Client: The target is a cupin 2 conserved barrel domain protein from Deinococcus.

Target sequence: MVGRMDPAPLHLPRLAAAAPDTWVTLPTGALPFAQSVLLLTRRLPAQAAHPAGEWLLCLTGEVVVDLPAGHWARLRAGETLALPPAVLWHALPTGDGVTLLRTMPV

Starting minibinder: GEEEEEEELVDELFDDVFNAVRQFGEENPGFDFENDEAFYQLVRRLARKFLGRPPSESVVEKLFRKIRRVIRLLRQ

A model of the two together, with the target as the first chain:
């Protein structure tokens, strides 16, 4: 039977805090997407968004997402940003730390 | 209260002031962003420009701390 293990809630900021500045992959089972959570305390170096695009959600704190051609977006807690396919982006917390959730297709 | 109202004003000003700071740096490559006093005065001047009146020093300080953090990270 698919999904036999008992469901348990995850506290994403606490999970992210167990491995600061490192993406922690979430268990998504057979769902058609992958999720990772990050407690970011310093600059996140430039990386490419998923080739099919992805969503970035700010759970705690505040971050500036730096994009090509001088574009940027600020995310405060509760705000989300749809990153275009394969766009280069990097992230800059405005304070001591920001918790981000990344969601992408599989 | 007063602190919440100041945070709202910081939020209203952040995008304009941050964008202007980045543009200023591009137009003035010799500007020393490690000089906190000069940087603070730049943020105050730009905040006043966008607000249309002198912002409180508390608002300027909050803006400065956020913008300085981001600018220093960008320059790493």
């Amino acid at each position: 039977m698919v999904g036999r293990m008992d469901p348990a809630p995850l506290h994403l900021p606490r999970l992210a805090a167990a491995a600061p500045d490192t993406w922690v992959t979430l268990p998504t089972g057979a769902l058609p997407f992958a999720q990772s959570v990050l407690l970011l305390t310093r600059r996140l170096p430039a990386q490419a968004a998923h080739p099919a695009g992805e969503w970035l959600l700010c759970l705690t704190g505040e971050v500036v997402v730096d994009l090509p051609a001088g574009h940027w977006a600020r995310l405060r807690a509760g705000e989300t940003l749809a990153l275009p396919p394969a766009v280069l982006w990097h992230a800059l917390p405005t304070g001591d730390g920001v918790t981000l959730l990344r969601t992408m297709p599989v | 209260g007063e602190e919440e109202e100041e945070e709202e004003l910081v939020d209203e000003l952040f995008d304009d002031v941050f964008n202007a700071v980045r543009q200023f740096g591009e137009e003035n490559p010799g500007f020393d962003f490690e000089n906190d006093e000069a940087f603070y005065q730049l943020v105050r001047r730009l905040a006043r420009k966008f607000l249309g009146r002198p912002p409180s020093e508390s608002v300027v300080e909050k803006l400065f701390r956020k913008i300085r953090r981001v600018i220093r990270l960008l320059r790493q």

Consultant: All structures and binding effects here are computed predictions, not measurements.

Client: What does D11A+F14T+R65K+R69Q do to the binder?

Consultant: It is predicted to be strongly deleterious, and the mutant cannot be placed reliably on the target. In helix 1, D11 forms salt bridges with target R74 and R76, and F14 lies against target V64, W72, R74 and T94. In helix 3, R69 hydrogen-bonds to the target backbone at T41 and G95, while R65 only grazes target T94. Losing both the acid and the ring is a plausible cause, though no replacement is isolated.

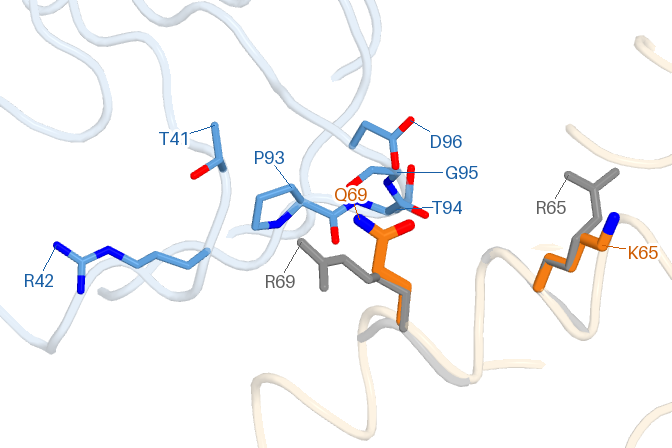
R69Q and R65K overlaid on the earlier pose near target T41, T94 and G95, with old side chains gray, new ones orange and target residues blue. These views use one predicted model apiece and draw its polar contacts as dashes; only those that persist from model to model count as bonds in the text.

Client: How about F18Y+R22M+K66N+Q76L?

Consultant: This scores far below the starting design, with no dependable binding mode. Binder F18 rests on target V64 and W72, and Q76 makes a backbone hydrogen bond with target R43. Binder R22 and K66 pair with target D66 and E62, salt bridges that neutral methionine and asparagine cannot make.

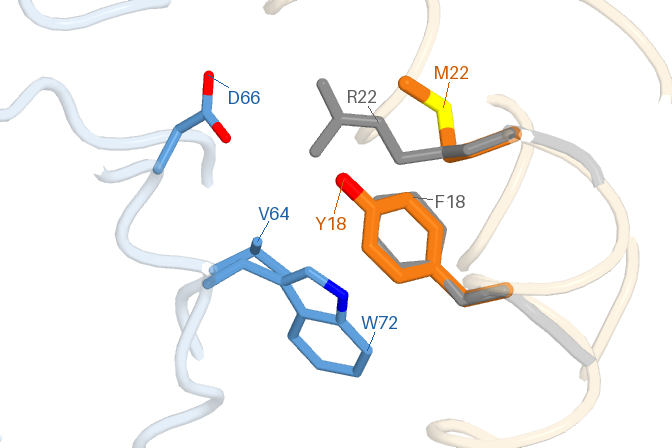
F18Y and R22M overlaid on the earlier pose beside target V64, D66 and W72.

Client: And F18Y+N19R+R22V?

Consultant: It comes out ahead in the prediction and becomes the running best. Y18 keeps the ring's contacts with target V64 and W72, and R19 lies against W72, which N19 hardly reached. V22 gives up the salt bridge to target D66. Fuller coverage of the tryptophan may outweigh that loss, and F18Y alone is unlikely to explain the previous result.

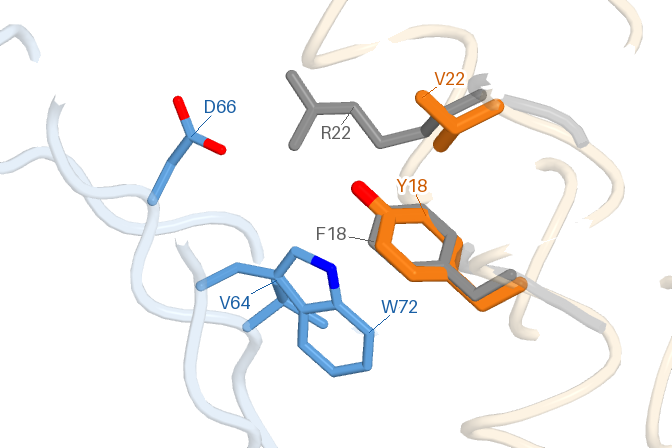
F18Y and R22V with target V64, D66 and W72.

Client: What happens with D11N+F14K+R19K?

Consultant: The mutant scores far below the running best, and its position is uncertain. N11 lacks the charge to pair with target R74 and R76. K14 replaces the ring over target V64 with a positive charge near R74, probably a poor match. K19 also shortens the side chain meeting target W72.

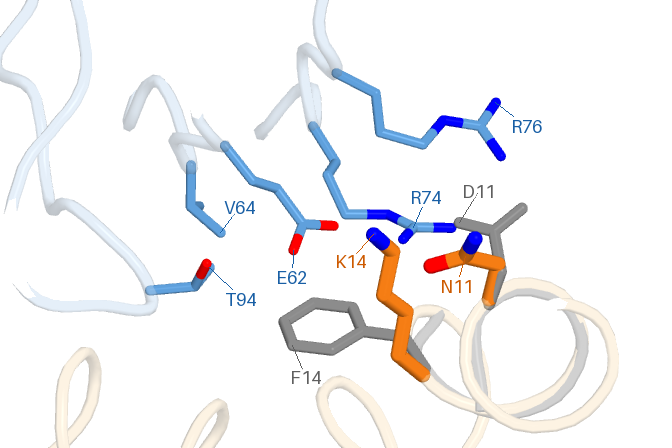
F14K and D11N overlaid on the earlier pose near target V64, R74 and R76.

Client: What about Y18F+E61D?

Consultant: That pair is predicted to be deleterious. F18 still touches target W72 but loses V64, and binder K66 now sits near the like-charged target R74. Position 61 in helix 3 makes no lasting contact with either acid. Tyrosine may seat the ring better here, although phenylalanine did reach V64 in the starting design.

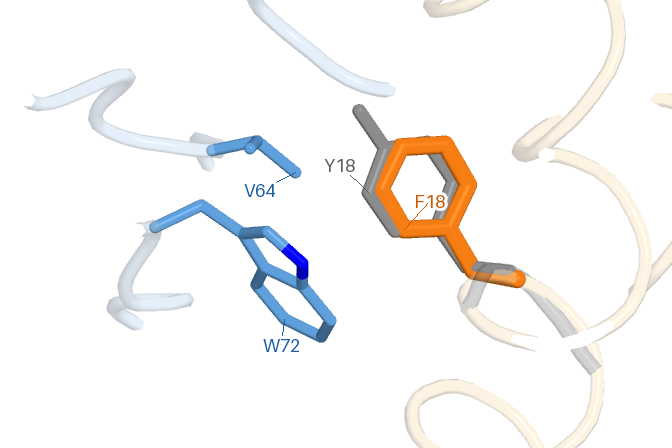
Y18F beside target V64 and W72.

Client: How does E8R+V10A+P54E+R69K fare?

Consultant: It is predicted to be beneficial, and all four replacements enter the running best. Positions 8 and 10 in helix 1 and 54 in a loop have no steady target contact before or after. K69 stays against target T94 but loses arginine's backbone hydrogen bonds. Binder K66 fits more closely against target E62, while also nearing R74, and D11 loses its packing against target R76 but keeps the salt bridge. These mixed changes don't clearly explain the gain.

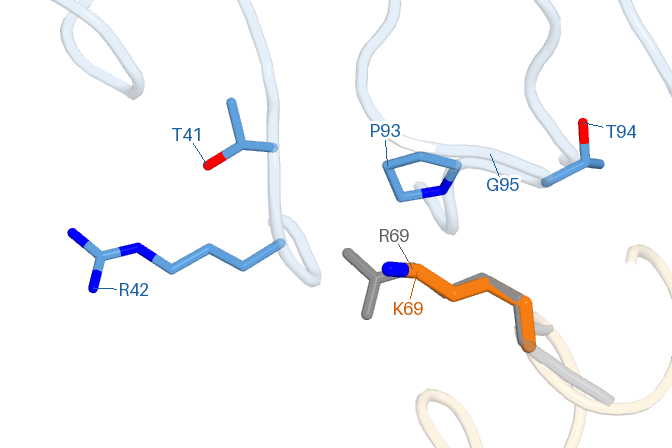
R69K near target T41, T94 and G95.

Client: What comes of Y18V+K66N+L73S+L74T?

Consultant: It comes out far behind in the prediction, without a trustworthy pose. Binder L73 and L74 in helix 3 both cover target L92, and L73 also leans on target R43. Small polar side chains would leave that leucine exposed. The mutant also removes the ring at 18 and the salt bridge from 66, so the blame could lie in several places.

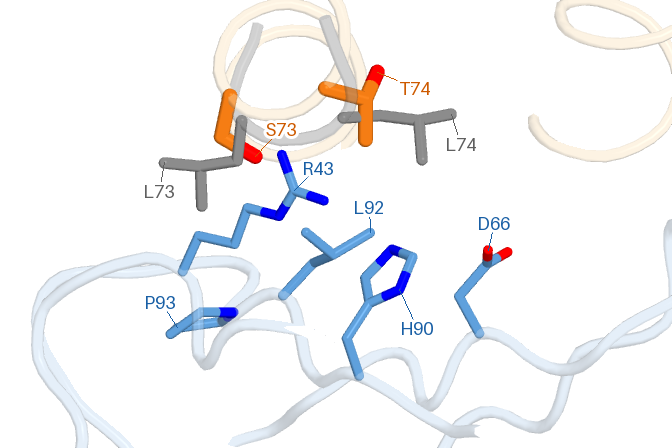
L74T and L73S overlaid on the earlier pose near target R43 and L92.

Client: And F14L+L73T?

Consultant: The pair is predicted to be strongly deleterious, leaving the binding mode unresolved. Leucine is hydrophobic but lacks the flat face F14 offers target V64 and R74. Threonine has less reach than L73 toward target R43 and L92. Both helices probably lose close packing.

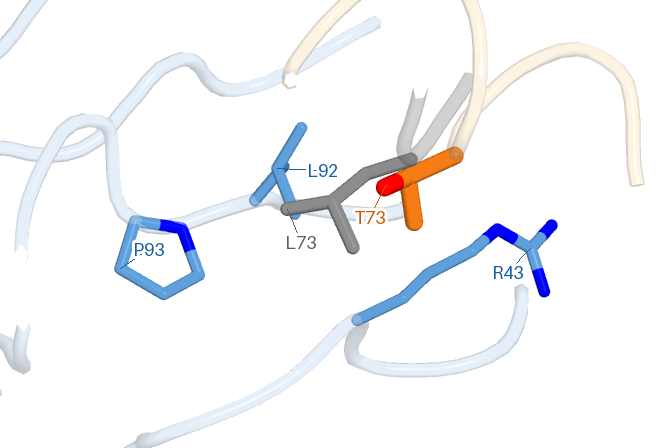
L73T beside target R43, L92 and P93.

Client: What about D11H+F14Y+D15E+K69L?

Consultant: This scores far below the running best, with no reliable placement. H11 removes an acid from target R74 and R76, and Y14 adds a hydroxyl near the nonpolar target V64. E15 lengthens a side chain that already pairs with R74 and touches target W72, while L69 changes the contact with target T94. Their separate effects are unknown.

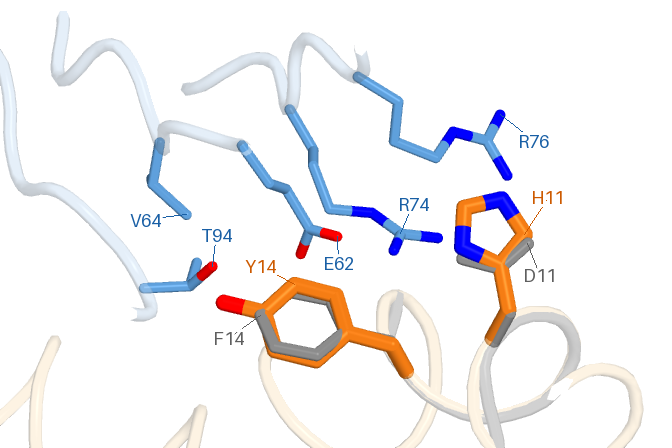
F14Y and D11H overlaid on the earlier pose near target V64, R74 and R76.

Client: How does K66H+K69Y do?

Consultant: It comes out well behind in the prediction, and no convincing complex emerges. Both lysines lie along target T94, and K66 pairs with target E62. Rings may fit there less easily than flexible chains, and a mostly neutral histidine would weaken the charge pairing.

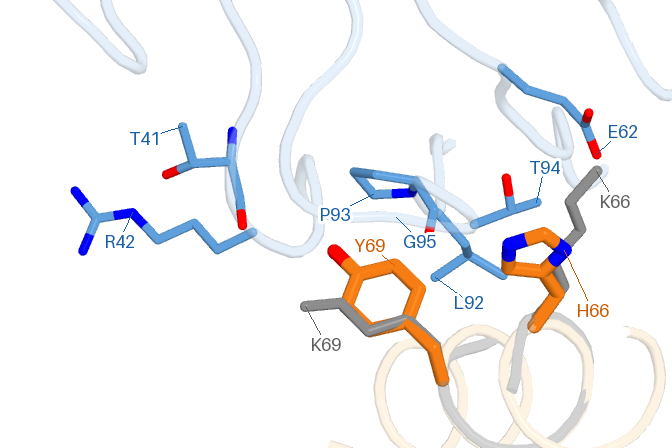
K69Y and K66H overlaid on the earlier pose near target E62 and T94.

Client: And D11Y+Q76W?

Consultant: The mutant is predicted to be highly deleterious, with its pose in doubt. Tyrosine cannot replace the salt bridges from D11 to target R74 and R76. The binder's terminal Q76 bonds to target R43 through backbone, which tryptophan could in principle preserve, so I suspect the lost acid more, though the added bulk may matter.

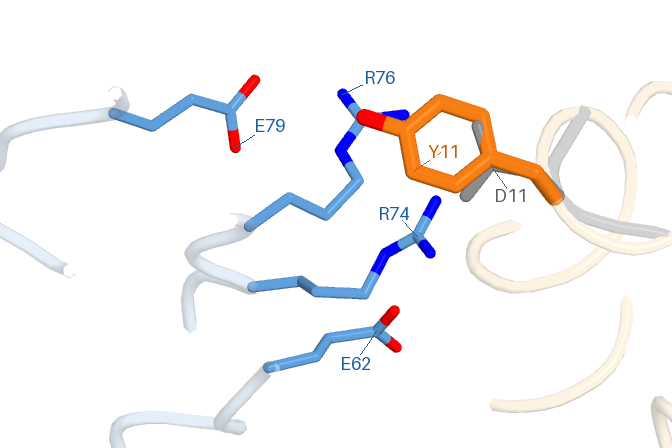
D11Y overlaid on the earlier pose among target E62, R74 and R76.

Client: What does D11W+F14D+L73W give?

Consultant: It scores far below the running best and has no settled position. The helix 1 chemistry is reversed, with a ring where the target arginines had an acid and an acid where target V64 had a ring. W73 may also crowd target R43 and L92.

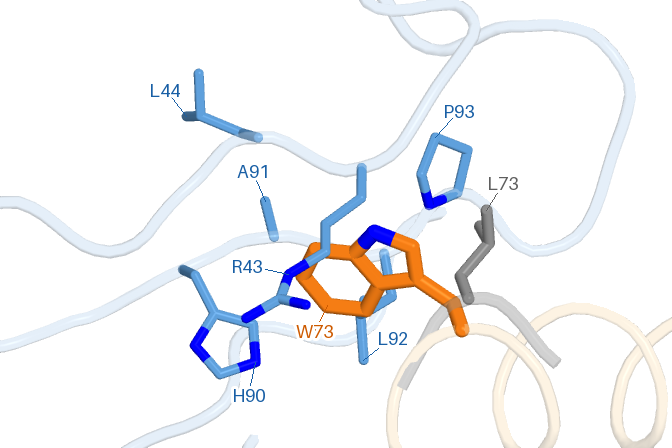
L73W overlaid on the earlier pose near target R43 and L92.

Client: How about D11E+Y18F+R65K?

Consultant: This comes out far behind in the prediction, though it retains a pose. E11 keeps the salt bridges to target R74 and R76, the backbone hydrogen bond to R74 and the proximity to the like-charged target E62. K65 brushes target T94 as arginine did. F18 again loses target V64, which may contribute, but the contacts don't account for so large a drop.

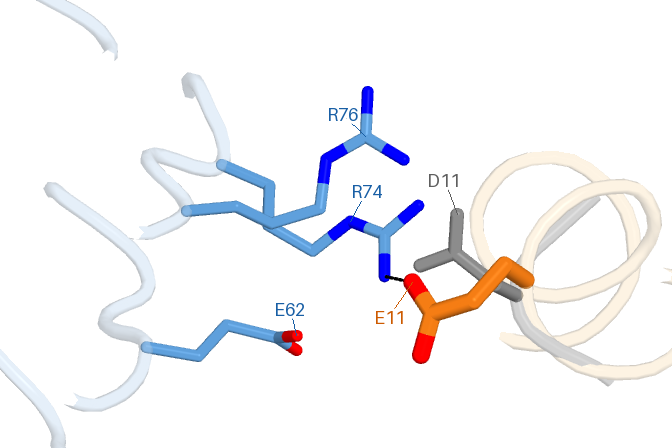
D11E with target E62, R74 and R76.

Client: What happens with K66L+L74F?

Consultant: They are predicted to be strongly deleterious together, and the docking becomes uncertain. L66 offers no charge to target E62, and F74 may be too bulky where leucine meets target L92. Extra hydrophobicity alone does not seem to help.

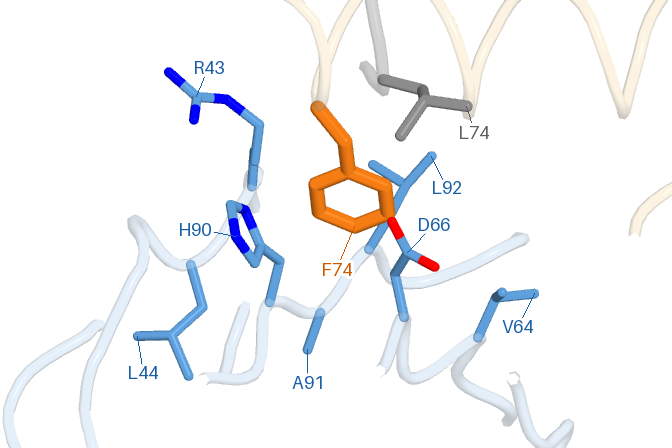
L74F among target V64, H90 and L92.

Client: And V70H+L74M?

Consultant: The mutant scores well below the running best, with no credible pose. Binder V70 nestles among target V64, L92 and T94, where a larger, polar histidine probably fits badly. Methionine for the leucine against L92 looks milder, but its effect isn't separated.

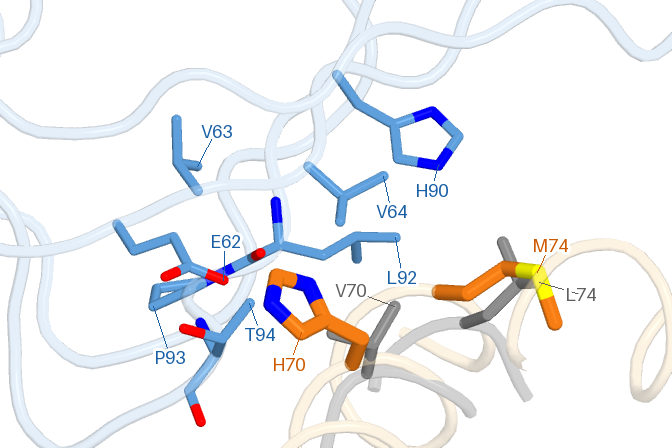
V70H and L74M overlaid on the earlier pose near target V64, L92 and T94.

Client: What about V22R+E34K?

Consultant: This scores above the running best and takes its place. V22 made no steady contact, whereas R22 restores the salt bridge to target D66, now alongside Y18 and R19. Loop position 34 stays clear of the target. The salt bridge is the likelier cause, although E34K could help through overall charge.

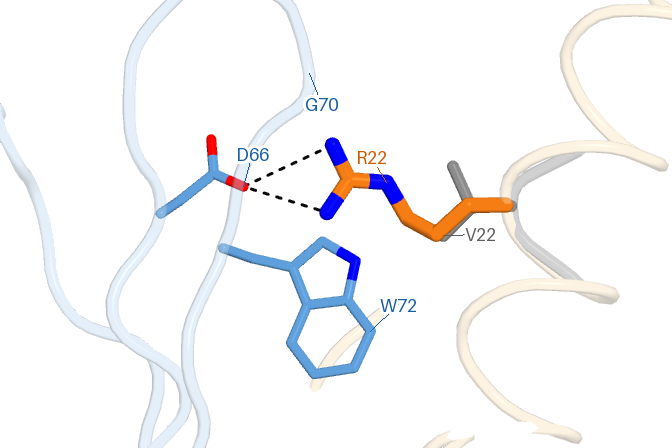
V22R near target D66, G70 and W72.

Client: How does D15E+K66F+K69Y fare?

Consultant: It is predicted to be severely deleterious, with no dependable placement. F66 cannot pair with target E62, and Y69 displaces a lysine that now touches target T94 and hydrogen-bonds to the G95 backbone. As before, rings at these positions may fit poorly. E15 could also disturb the pairing with target R74.

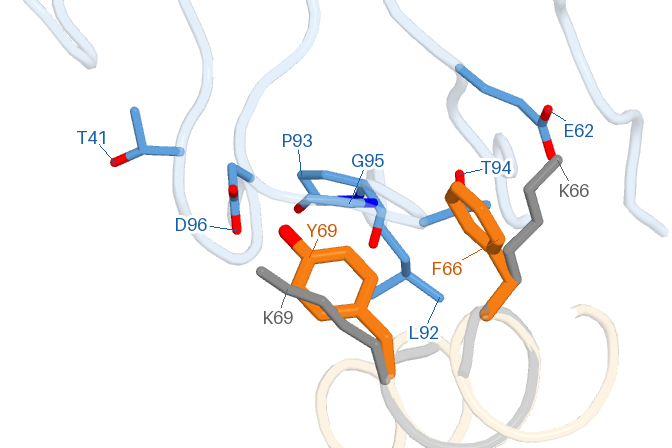
K69Y and K66F overlaid on the earlier pose near target E62, T94 and G95.

Client: And D11F+F14Q+R19L?

Consultant: That comes out far behind in the prediction, its binding mode undetermined. F11 deprives target R74 and R76 of an acid, Q14 puts a polar amide by target V64, and L19 may cover target W72 less well than arginine does.

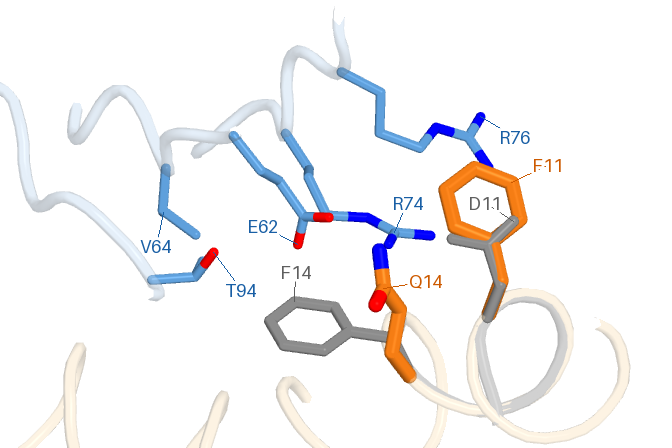
F14Q and D11F overlaid on the earlier pose near target V64, R74 and R76.

Client: What does K66Q+L73E do?

Consultant: It scores below the running best. Q66 keeps target T94 and sheds the repulsion from R74, but loses the E62 salt bridge. E73 adds hydrogen bonding to the target R43 backbone but lets go of L92. Binder K69 gains contact with target P93 while losing its bond to G95, and Q76 loses its bond to R43. The new contacts apparently don't repay the losses.

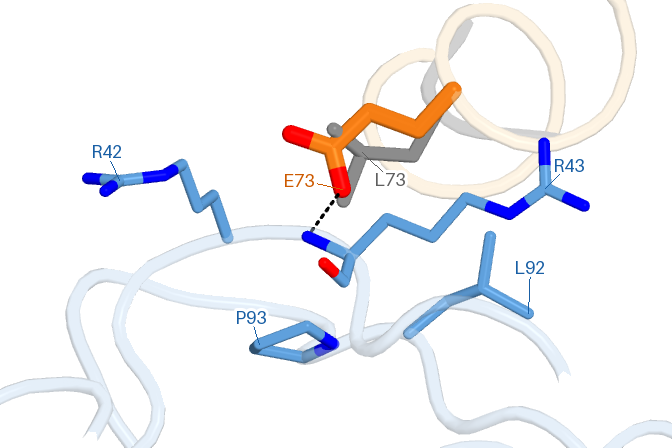
L73E beside target R43, L92 and P93.

Client: Which design is best overall?

Consultant: The one reached with V22R+E34K, which scores far above the start and has a confidently predicted interface. With R22 restored, its net changes are E8R+V10A+F18Y+N19R+E34K+P54E+R69K.

Its sequence is: GEEEEEERLADELFDDVYRAVRQFGEENPGFDFKNDEAFYQLVRRLARKFLGREPSESVVEKLFRKIRKVIRLLRQ

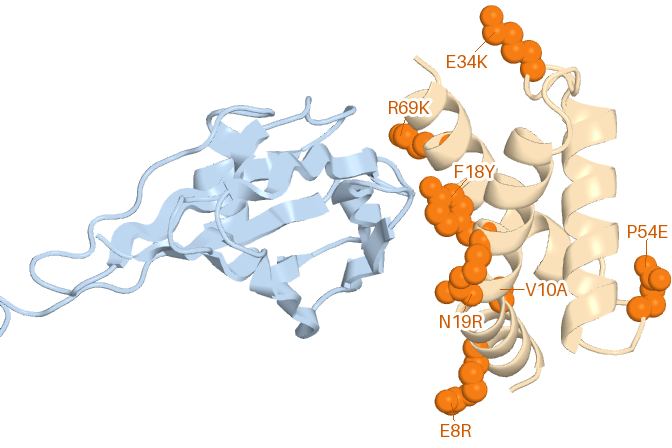
The whole final complex, with the target pale blue, the binder pale orange and side chains that differ from the start as orange spheres.

Client: What does this target want from a binder?

Consultant: The predictions favor a nonpolar center ringed by matched charges. In the center, binder F14 and Y18 supply rings over target V64, with Y18 and R19 covering target W72. A compact V70 and leucines at 73 and 74 cover target L92. Around them, aspartates at 11 and 15 meet target R74, with D11 also reaching R76, while R22 pairs with target D66 and K66 with target E62. Flexible K69 suits the target's T94 and G95 loop, and the binder's C-terminal end bonds to target R43.

The predictions disfavor removing the charge at 11 or 66, polar or smaller side chains at 14 and 73, and bulky rings along the contact face of helix 3. Even conservative replacements that include Y18F come out behind. Because every mutant combines replacements, these preferences are inferences, and no single replacement has a separately established effect.